# Minibinder variants against a molybdate transport regulator

The target is the molybdate transport system regulatory protein from Pseudomonadota.

Target sequence: MSNTSIKIRLHHHDNIAFGPGKADLLDAIKEYGSISAAGRSMGMSYKRAWDLVQTMNQSFKQPLVTTSKGGNQKGGAVVTDLGETVLLQYREAQKMADIATAEQLKILSKLLSK

Starting binder: SLDYEDMSFDEFAQHVFKAFKKVGYDIDELTEEQAKEVAPKVLAQLMKEYGEGANPDVVMKKIMEVIKANFAQ

Modelled complex:
């Protein structure tokens, strides 16, 4: 695999509704069940991770991440069915983009500095 | 009133971050020591929101845990 890549950001109404960082955060929340632990795994502050969650939840028709009420010992955050769908569709879009741009990336990679 | 003991840690942390903002601070613009210095104001704000049944010692402990989590590596 080349060290060069293209990353997709979904723009909507002059905002970045979704992108690589938000996708990785959803995966981390699925793995850890906690926004705190997910943020830490990615080297971001707890506040920053919460800001990304709020932005995602505001950008879509329904929340992508919810917190459970009461009793959840694992920190109480879950990715919703919509969050799972958005994540899946985003990852598939990135795969399709990688395939479609492979020749251009190969050329550009040779022109980049070491 | 809102029962903070039924909240998940993540849900409580959101209330802490909002309380910081209400008392004039973005926690990410502070050092951990500065955030601890502001914590009494955050406590006072949350105690108003939670009402008479809230235990200030328990709420302060939770605020300190959120601050620690925010600055953890």
């Amino acid at each position: 695999m080349s060290n060069t890549s293209i990353k997709i950001r979904l723009h909507h109404h002059d905002n970045i509704a979704f992108g690589p960082g938000k996708a990785d955060l959803l995966d981390a929340i699925k793995e850890y069940g906690s926004i705190s632990a997910a943020g830490r795994s990615m080297g971001m502050s707890y506040k920053r991770a919460w800001d990304l969650v709020q932005t995602m939840n505001q950008s879509f028709k329904q929340p992508l991440v919810t917190t459970s009420k009461g009793g959840n010992q694992k920190g109480g955050a879950v990715v919703t069915d919509l969050g799972e769908t958005v994540l899946l569709q985003y990852r598939e879009a990135q795969k399709m983009a990688d395939i479609a741009t492979a020749e251009q990336l190969k050329i550009l990679s040779k022109l980049l500095s070491k | 009133s809102l029962d903070y003991e039924d909240m998940s840690f993540d849900e409580f942390a959101q209330h802490v971050f909002k309380a910081f903002k209400k008392v004039g601070y973005d926690i990410d613009e502070l050092t951990e020591e500065q955030a601890k210095e502001v914590a009494p104001k955050v406590l006072a704000q949350l105690m108003k929101e939670y009402g008479e049944g809230a235990n200030p010692d328990v709420v302060m402990k939770k605020i300190m845990e959120v601050i620690k989590a925010n600055f953890a590596q």

All structures and binding outcomes here are computed predictions, and none has been measured.

## Variant 1

Q: In the starting binder, our first parent, A13 rests on target Y46, F17 lies against target Y46, K47 and W50, and N70 hydrogen-bonds to the target backbone at Y46 and K47. Would A13E, F17Y and N70D together mature affinity?

A: No, predicted affinity erodes sharply, and no reliable pose emerges. Burying acidic groups beside target Y46 may be costly.

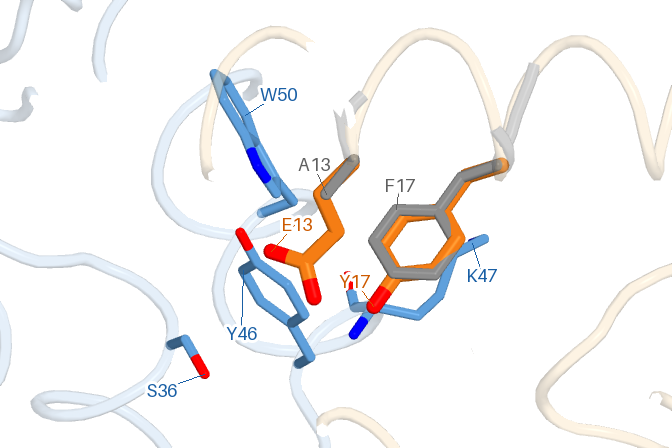
F17Y and A13E overlaid on the parent's pose, with old side chains gray, new ones orange, and target S36, Y46, K47 and W50 blue. These views use one predicted model apiece and draw its polar contacts as dashes; the text counts only contacts that most of the models share.

## Variant 2

Q: Binder Q14 and F17 both touch target W50. How would Q14Y with F17Q change engagement?

A: It greatly weakens predicted engagement, leaving the pose uncertain. An aromatic ring at position 14 apparently cannot compensate for losing the one at 17.

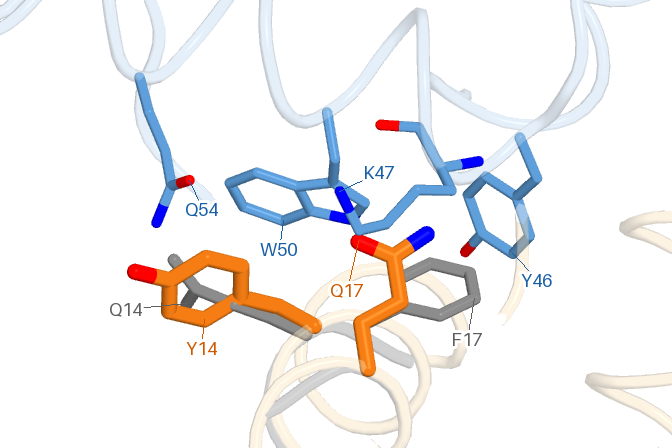
F17Q and Q14Y overlaid on the parent's pose, near target Y46, K47, W50 and Q54.

## Variant 3

Q: Binder E11 touches target T67, while N70 contacts target Y46 and K47. Does E11D with N70Q raise, lower or preserve binding?

A: It raises predicted binding and becomes the parent. Binder D11 adds a hydrogen bond to target T67, and Q70 keeps the backbone bonds, so the longer amide seems to fit. Either replacement could be responsible.

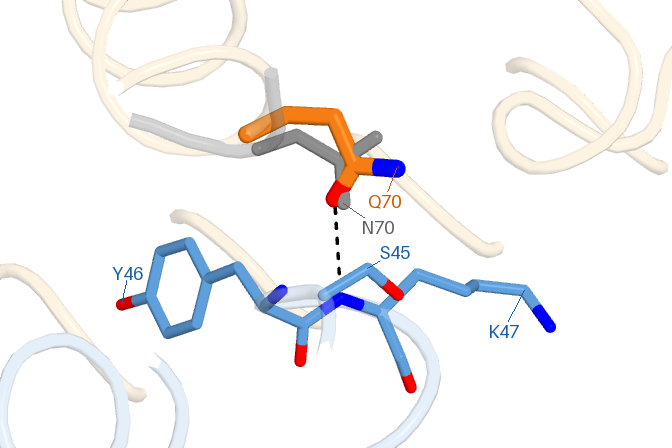
N70Q beside target S45, Y46 and K47.

## Variant 4

Q: Binder loop residues I27 and D28 lean on target K47, and D28 hydrogen-bonds to target S45. Is binding enhanced by I27M with D28E?

A: No, predicted binding is diminished. Binder E28 adds a hydrogen bond to the target R48 backbone, but M27 only grazes target K47. The lost packing may outweigh the new bond.

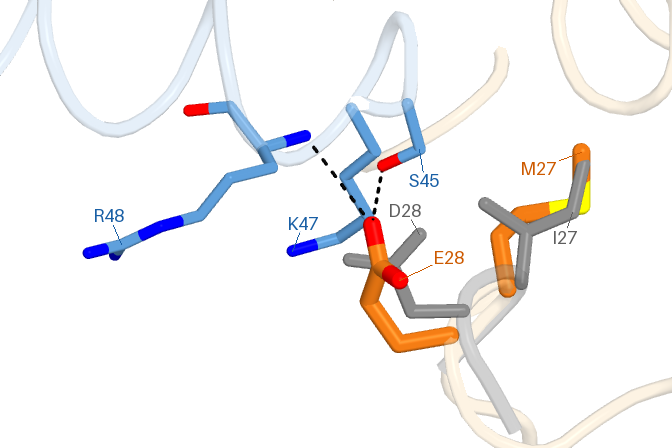
D28E and I27M beside target S45, K47 and R48.

## Variant 5

Q: Binder S8 skims the target loop around S68, while D28 bonds to target S45 near the like-charged target D51. If we make S8G and D28E, do we lose affinity?

A: No, we gain predicted affinity, and this becomes the parent. Binder E28 again reaches the target R48 backbone and avoids D51, now with binder I27 retained. Glycine may also ease the turn into the binder's first helix.

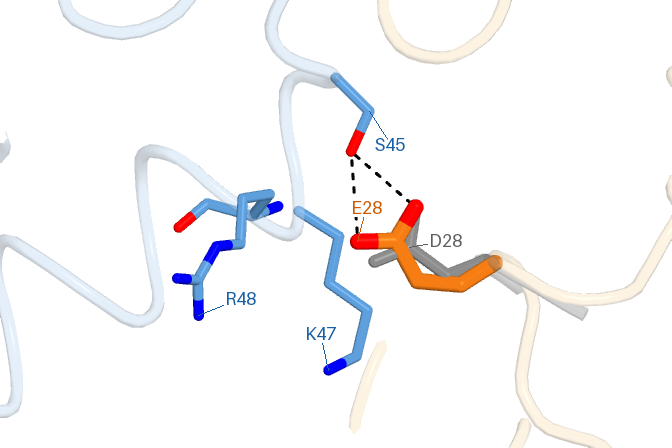
D28E beside target S45, K47 and R48.

## Variant 6

Q: Binder D6 brushes target K69 and G70, and F9 packs against target Y46 and K74. Is binding increased, decreased or unchanged by D6E with F9P?

A: Decreased, in the prediction. Binder E6 gains a salt bridge to target K69, but P9 shifts its packing to target G75. Losing the ring against target Y46 may cost more than the bridge returns.

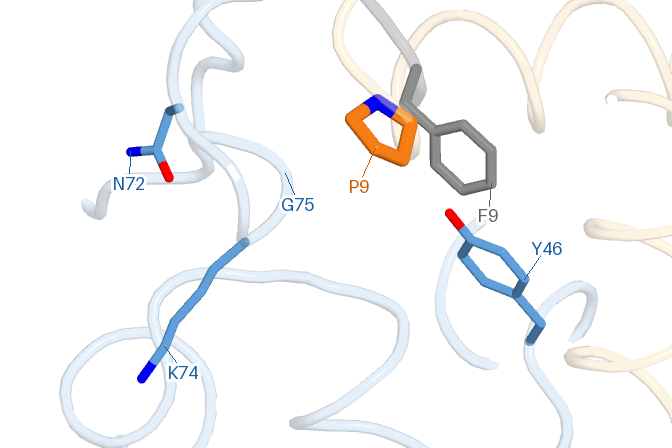
F9P beside target Y46, N72, K74 and G75.

## Variant 7

Q: Binder M7 and G8 lightly touch target G70, and the binder's Q73 grazes target R40. Would M7T, G8Q and Q73R be affinity-maturing?

A: No, modelled affinity erodes severely, with no dependable pose. The faint original contacts do not explain such a drop.

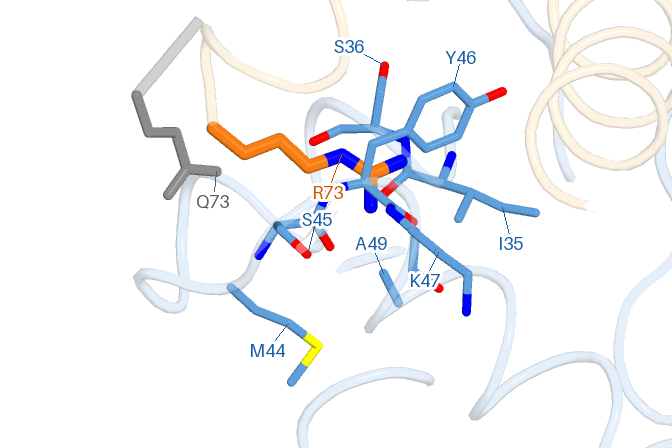
Binder Q73R overlaid on the parent's pose, near target I35, S36, M44 and Y46.

## Variant 8

Q: Binder D6 skims target K69, while F9 and F17 both meet target Y46. How would D6A, F9Y and F17Y change engagement?

A: Predicted engagement weakens greatly, and the binder's placement is unclear. The added hydroxyls may be hard to bury without hydrogen-bond partners.

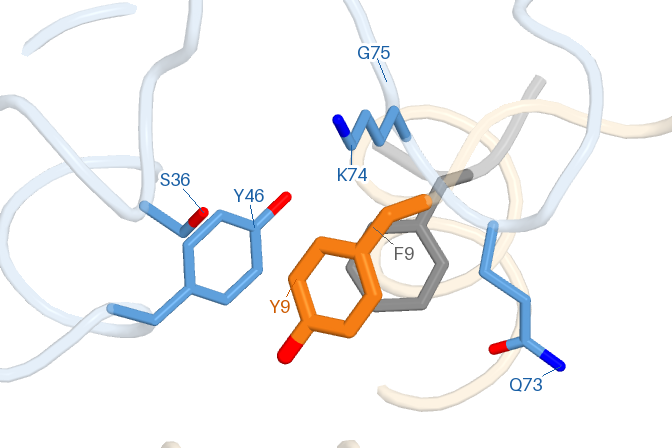
F9Y beside target S36, Y46, Q73, K74 and G75.

## Variant 9

Q: Binder F17 spans target Y46, K47 and W50, whereas D26 scarcely reaches target K47. Does F17S with D26N raise, lower or preserve binding?

A: It lowers predicted binding steeply, giving no trustworthy pose. Serine probably leaves the aromatic patch uncovered, though removing a negative charge near target K47 could contribute.

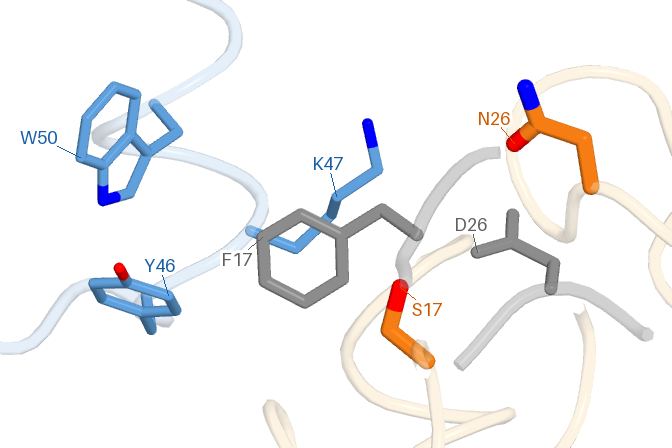
F17S and D26N beside target Y46, K47 and W50.

## Variant 10

Q: Binder F9 rests on target Y46 and K74, and D10 hydrogen-bonds to target Y46, W50 and the G76 backbone. Is binding enhanced by F9R with D10M?

A: No, predicted binding is much diminished, and the pose is unresolved. Methionine cannot reproduce aspartate's side-chain hydrogen bonds, a plausible cause, although arginine may also fit poorly.

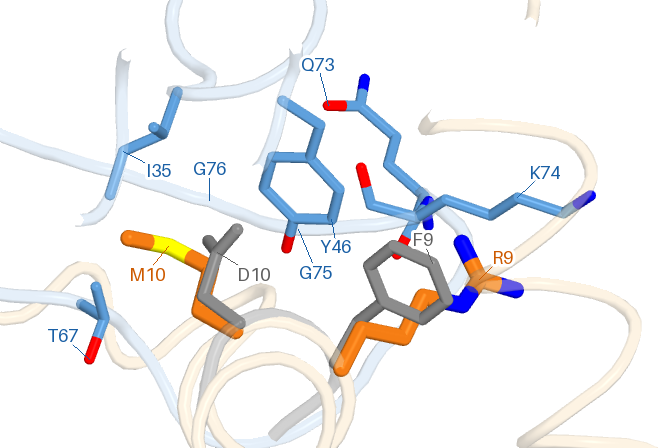
D10M and F9R overlaid on the parent's pose, near target I35, Y46, T67, K74 and G76.

## Variant 11

Q: Binder Q14 sits against target W50, and I27 against target K47. If we make Q14W and I27D, do we lose affinity?

A: Yes, computed affinity falls heavily, without a convincing pose. Tryptophan may crowd target W50, while aspartate gives up nonpolar packing along the lysine.

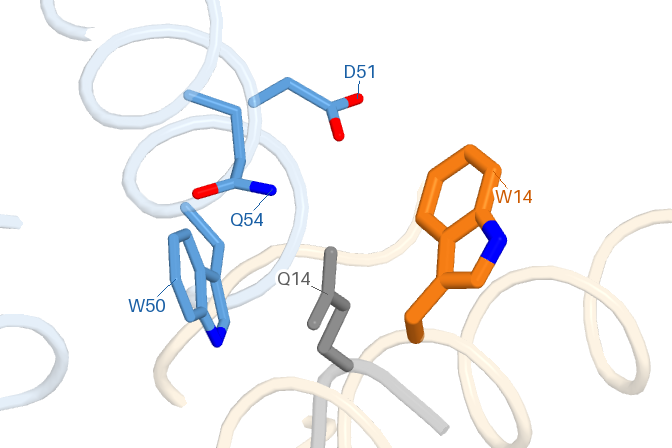
Q14W overlaid on the parent's pose, near target W50, D51 and Q54.

## Variant 12

Q: Binder D6 brushes target K69, D11 hydrogen-bonds to target T67, and Q14 touches target W50. Is binding increased, decreased or unchanged by D6K, D11E and Q14S?

A: Predicted binding is increased, and all three carry forward. Binder K6 stays peripheral, E11 packs against target T67, and S14 still meets target W50. Binder D10 regains hydrogen bonds to the target backbone at I35 and S36, suggesting a better-seated helix.

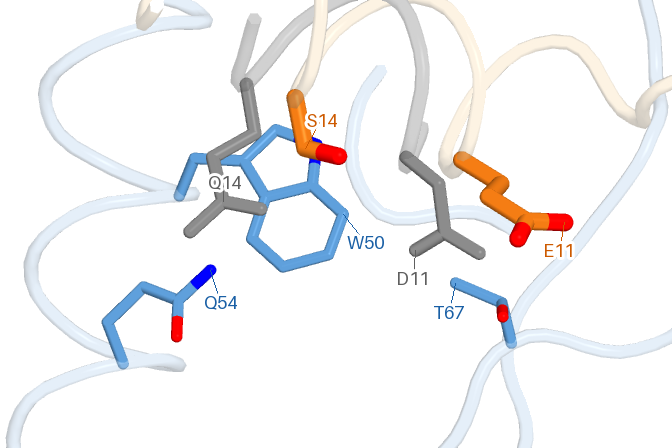
D11E and Q14S beside target W50, Q54 and T67.

## Variant 13

Q: Binder K6 grazes target G70 and G71, A13 rests on target Y46, and binder E65 makes no lasting contact. Would K6R, A13L and E65L mature affinity?

A: No, predicted affinity erodes drastically, and no clear pose remains. Leucine may be too bulky for the space beside target Y46.

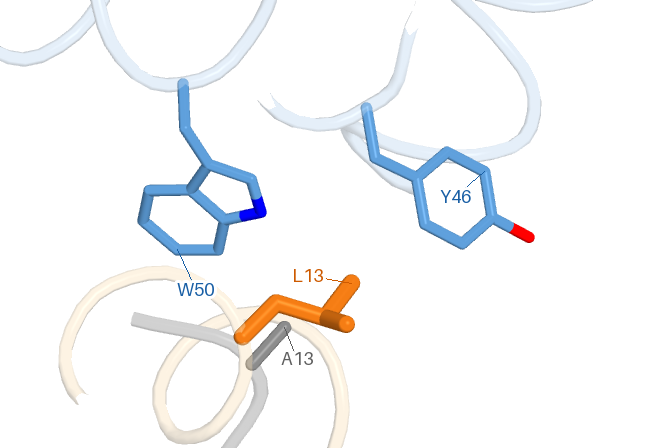
A13L beside target Y46 and W50.

## Variant 14

Q: Binder K6 skims target G70, F9 touches target Y46, and E28 contacts target S45, K47 and R48. How would K6N, F9K and E28D change engagement?

A: They strengthen predicted engagement, giving a new parent. Binder K9 packs against target Q73 and hydrogen-bonds to its backbone, while binder K9 and D10 both form backbone bonds with target G75. This hold on the loop may outweigh binder D28 losing the bond to target R48.

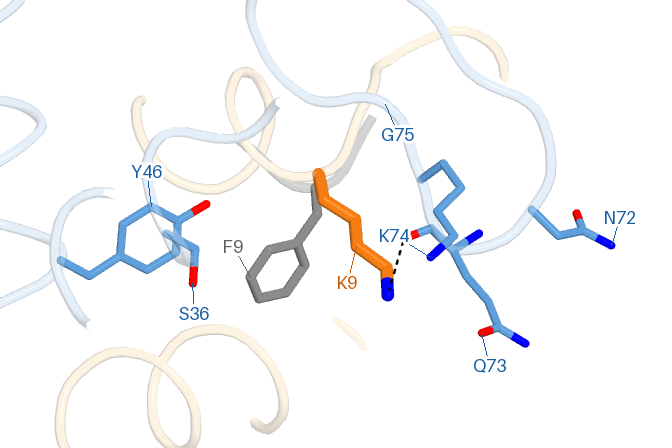
F9K beside target Y46, Q73, K74 and G75.

## Variant 15

Q: Binder K9 holds target Q73 and G75, while S14 and F17 touch target W50. Do K9H, S14D and F17I raise, lower or preserve binding?

A: They lower predicted binding dramatically, leaving no credible pose. Histidine may miss the loop contacts, aspartate may resist burial, and isoleucine lacks phenylalanine's flat ring.

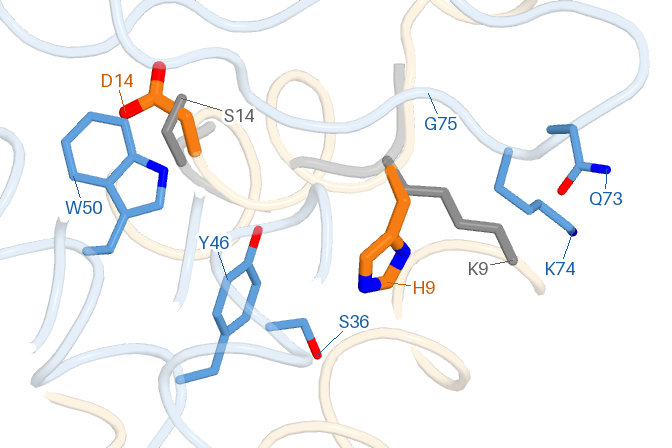
K9H and S14D beside target Y46, W50, Q73 and G75.

## Variant 16

Q: Binder N6 brushes target K69, K9 bonds to target Q73 and G75, and Q70 to the target backbone at Y46 and K47. Is binding enhanced by N6W, K9V and Q70R?

A: No, predicted binding is greatly diminished, and the pose is uncertain. Valine lacks lysine's reach, and arginine may not fit where an amide did.

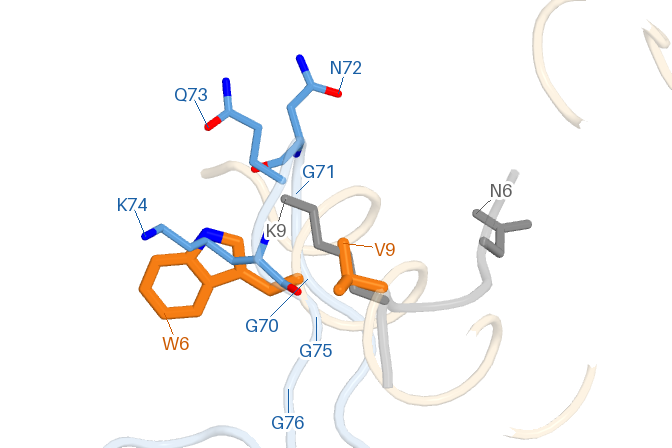
K9V and N6W overlaid on the parent's pose, near target G70 through G76.

## The best design

Variant 14 ranks highest, with predicted binding far better than the start. Its net replacements are D6N, S8G, F9K, Q14S and N70Q.

Final binder: SLDYENMGKDEFASHVFKAFKKVGYDIDELTEEQAKEVAPKVLAQLMKEYGEGANPDVVMKKIMEVIKAQFAQ

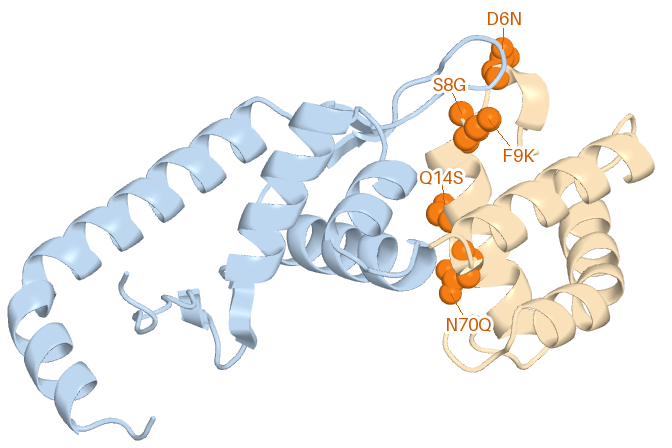
The final complex, with the target pale blue, the binder pale orange and side chains that differ from the start as orange spheres.

## What this target wants

Because replacements always come in groups, preferences at single positions are inferences.

Around target Y46, K47 and W50, the predictions favor a binder with phenylalanine at 17, a small alanine at 13, a modest neutral residue such as serine at 14, and isoleucine at 27. Binder V66 and A69 complete the nonpolar packing.

They also favor hydrogen bonds to the target backbone, from aspartate at 10, an amide at 70 and lysine at 9. Either acidic residue serves at 11 and 28, and position 6 accepts different charges.

The predictions argue against replacing binder F17, even with tyrosine, or giving up D10 or I27. They likewise disfavor variants with larger residues at 13, aromatic or acidic ones at 14, or a charge at 70.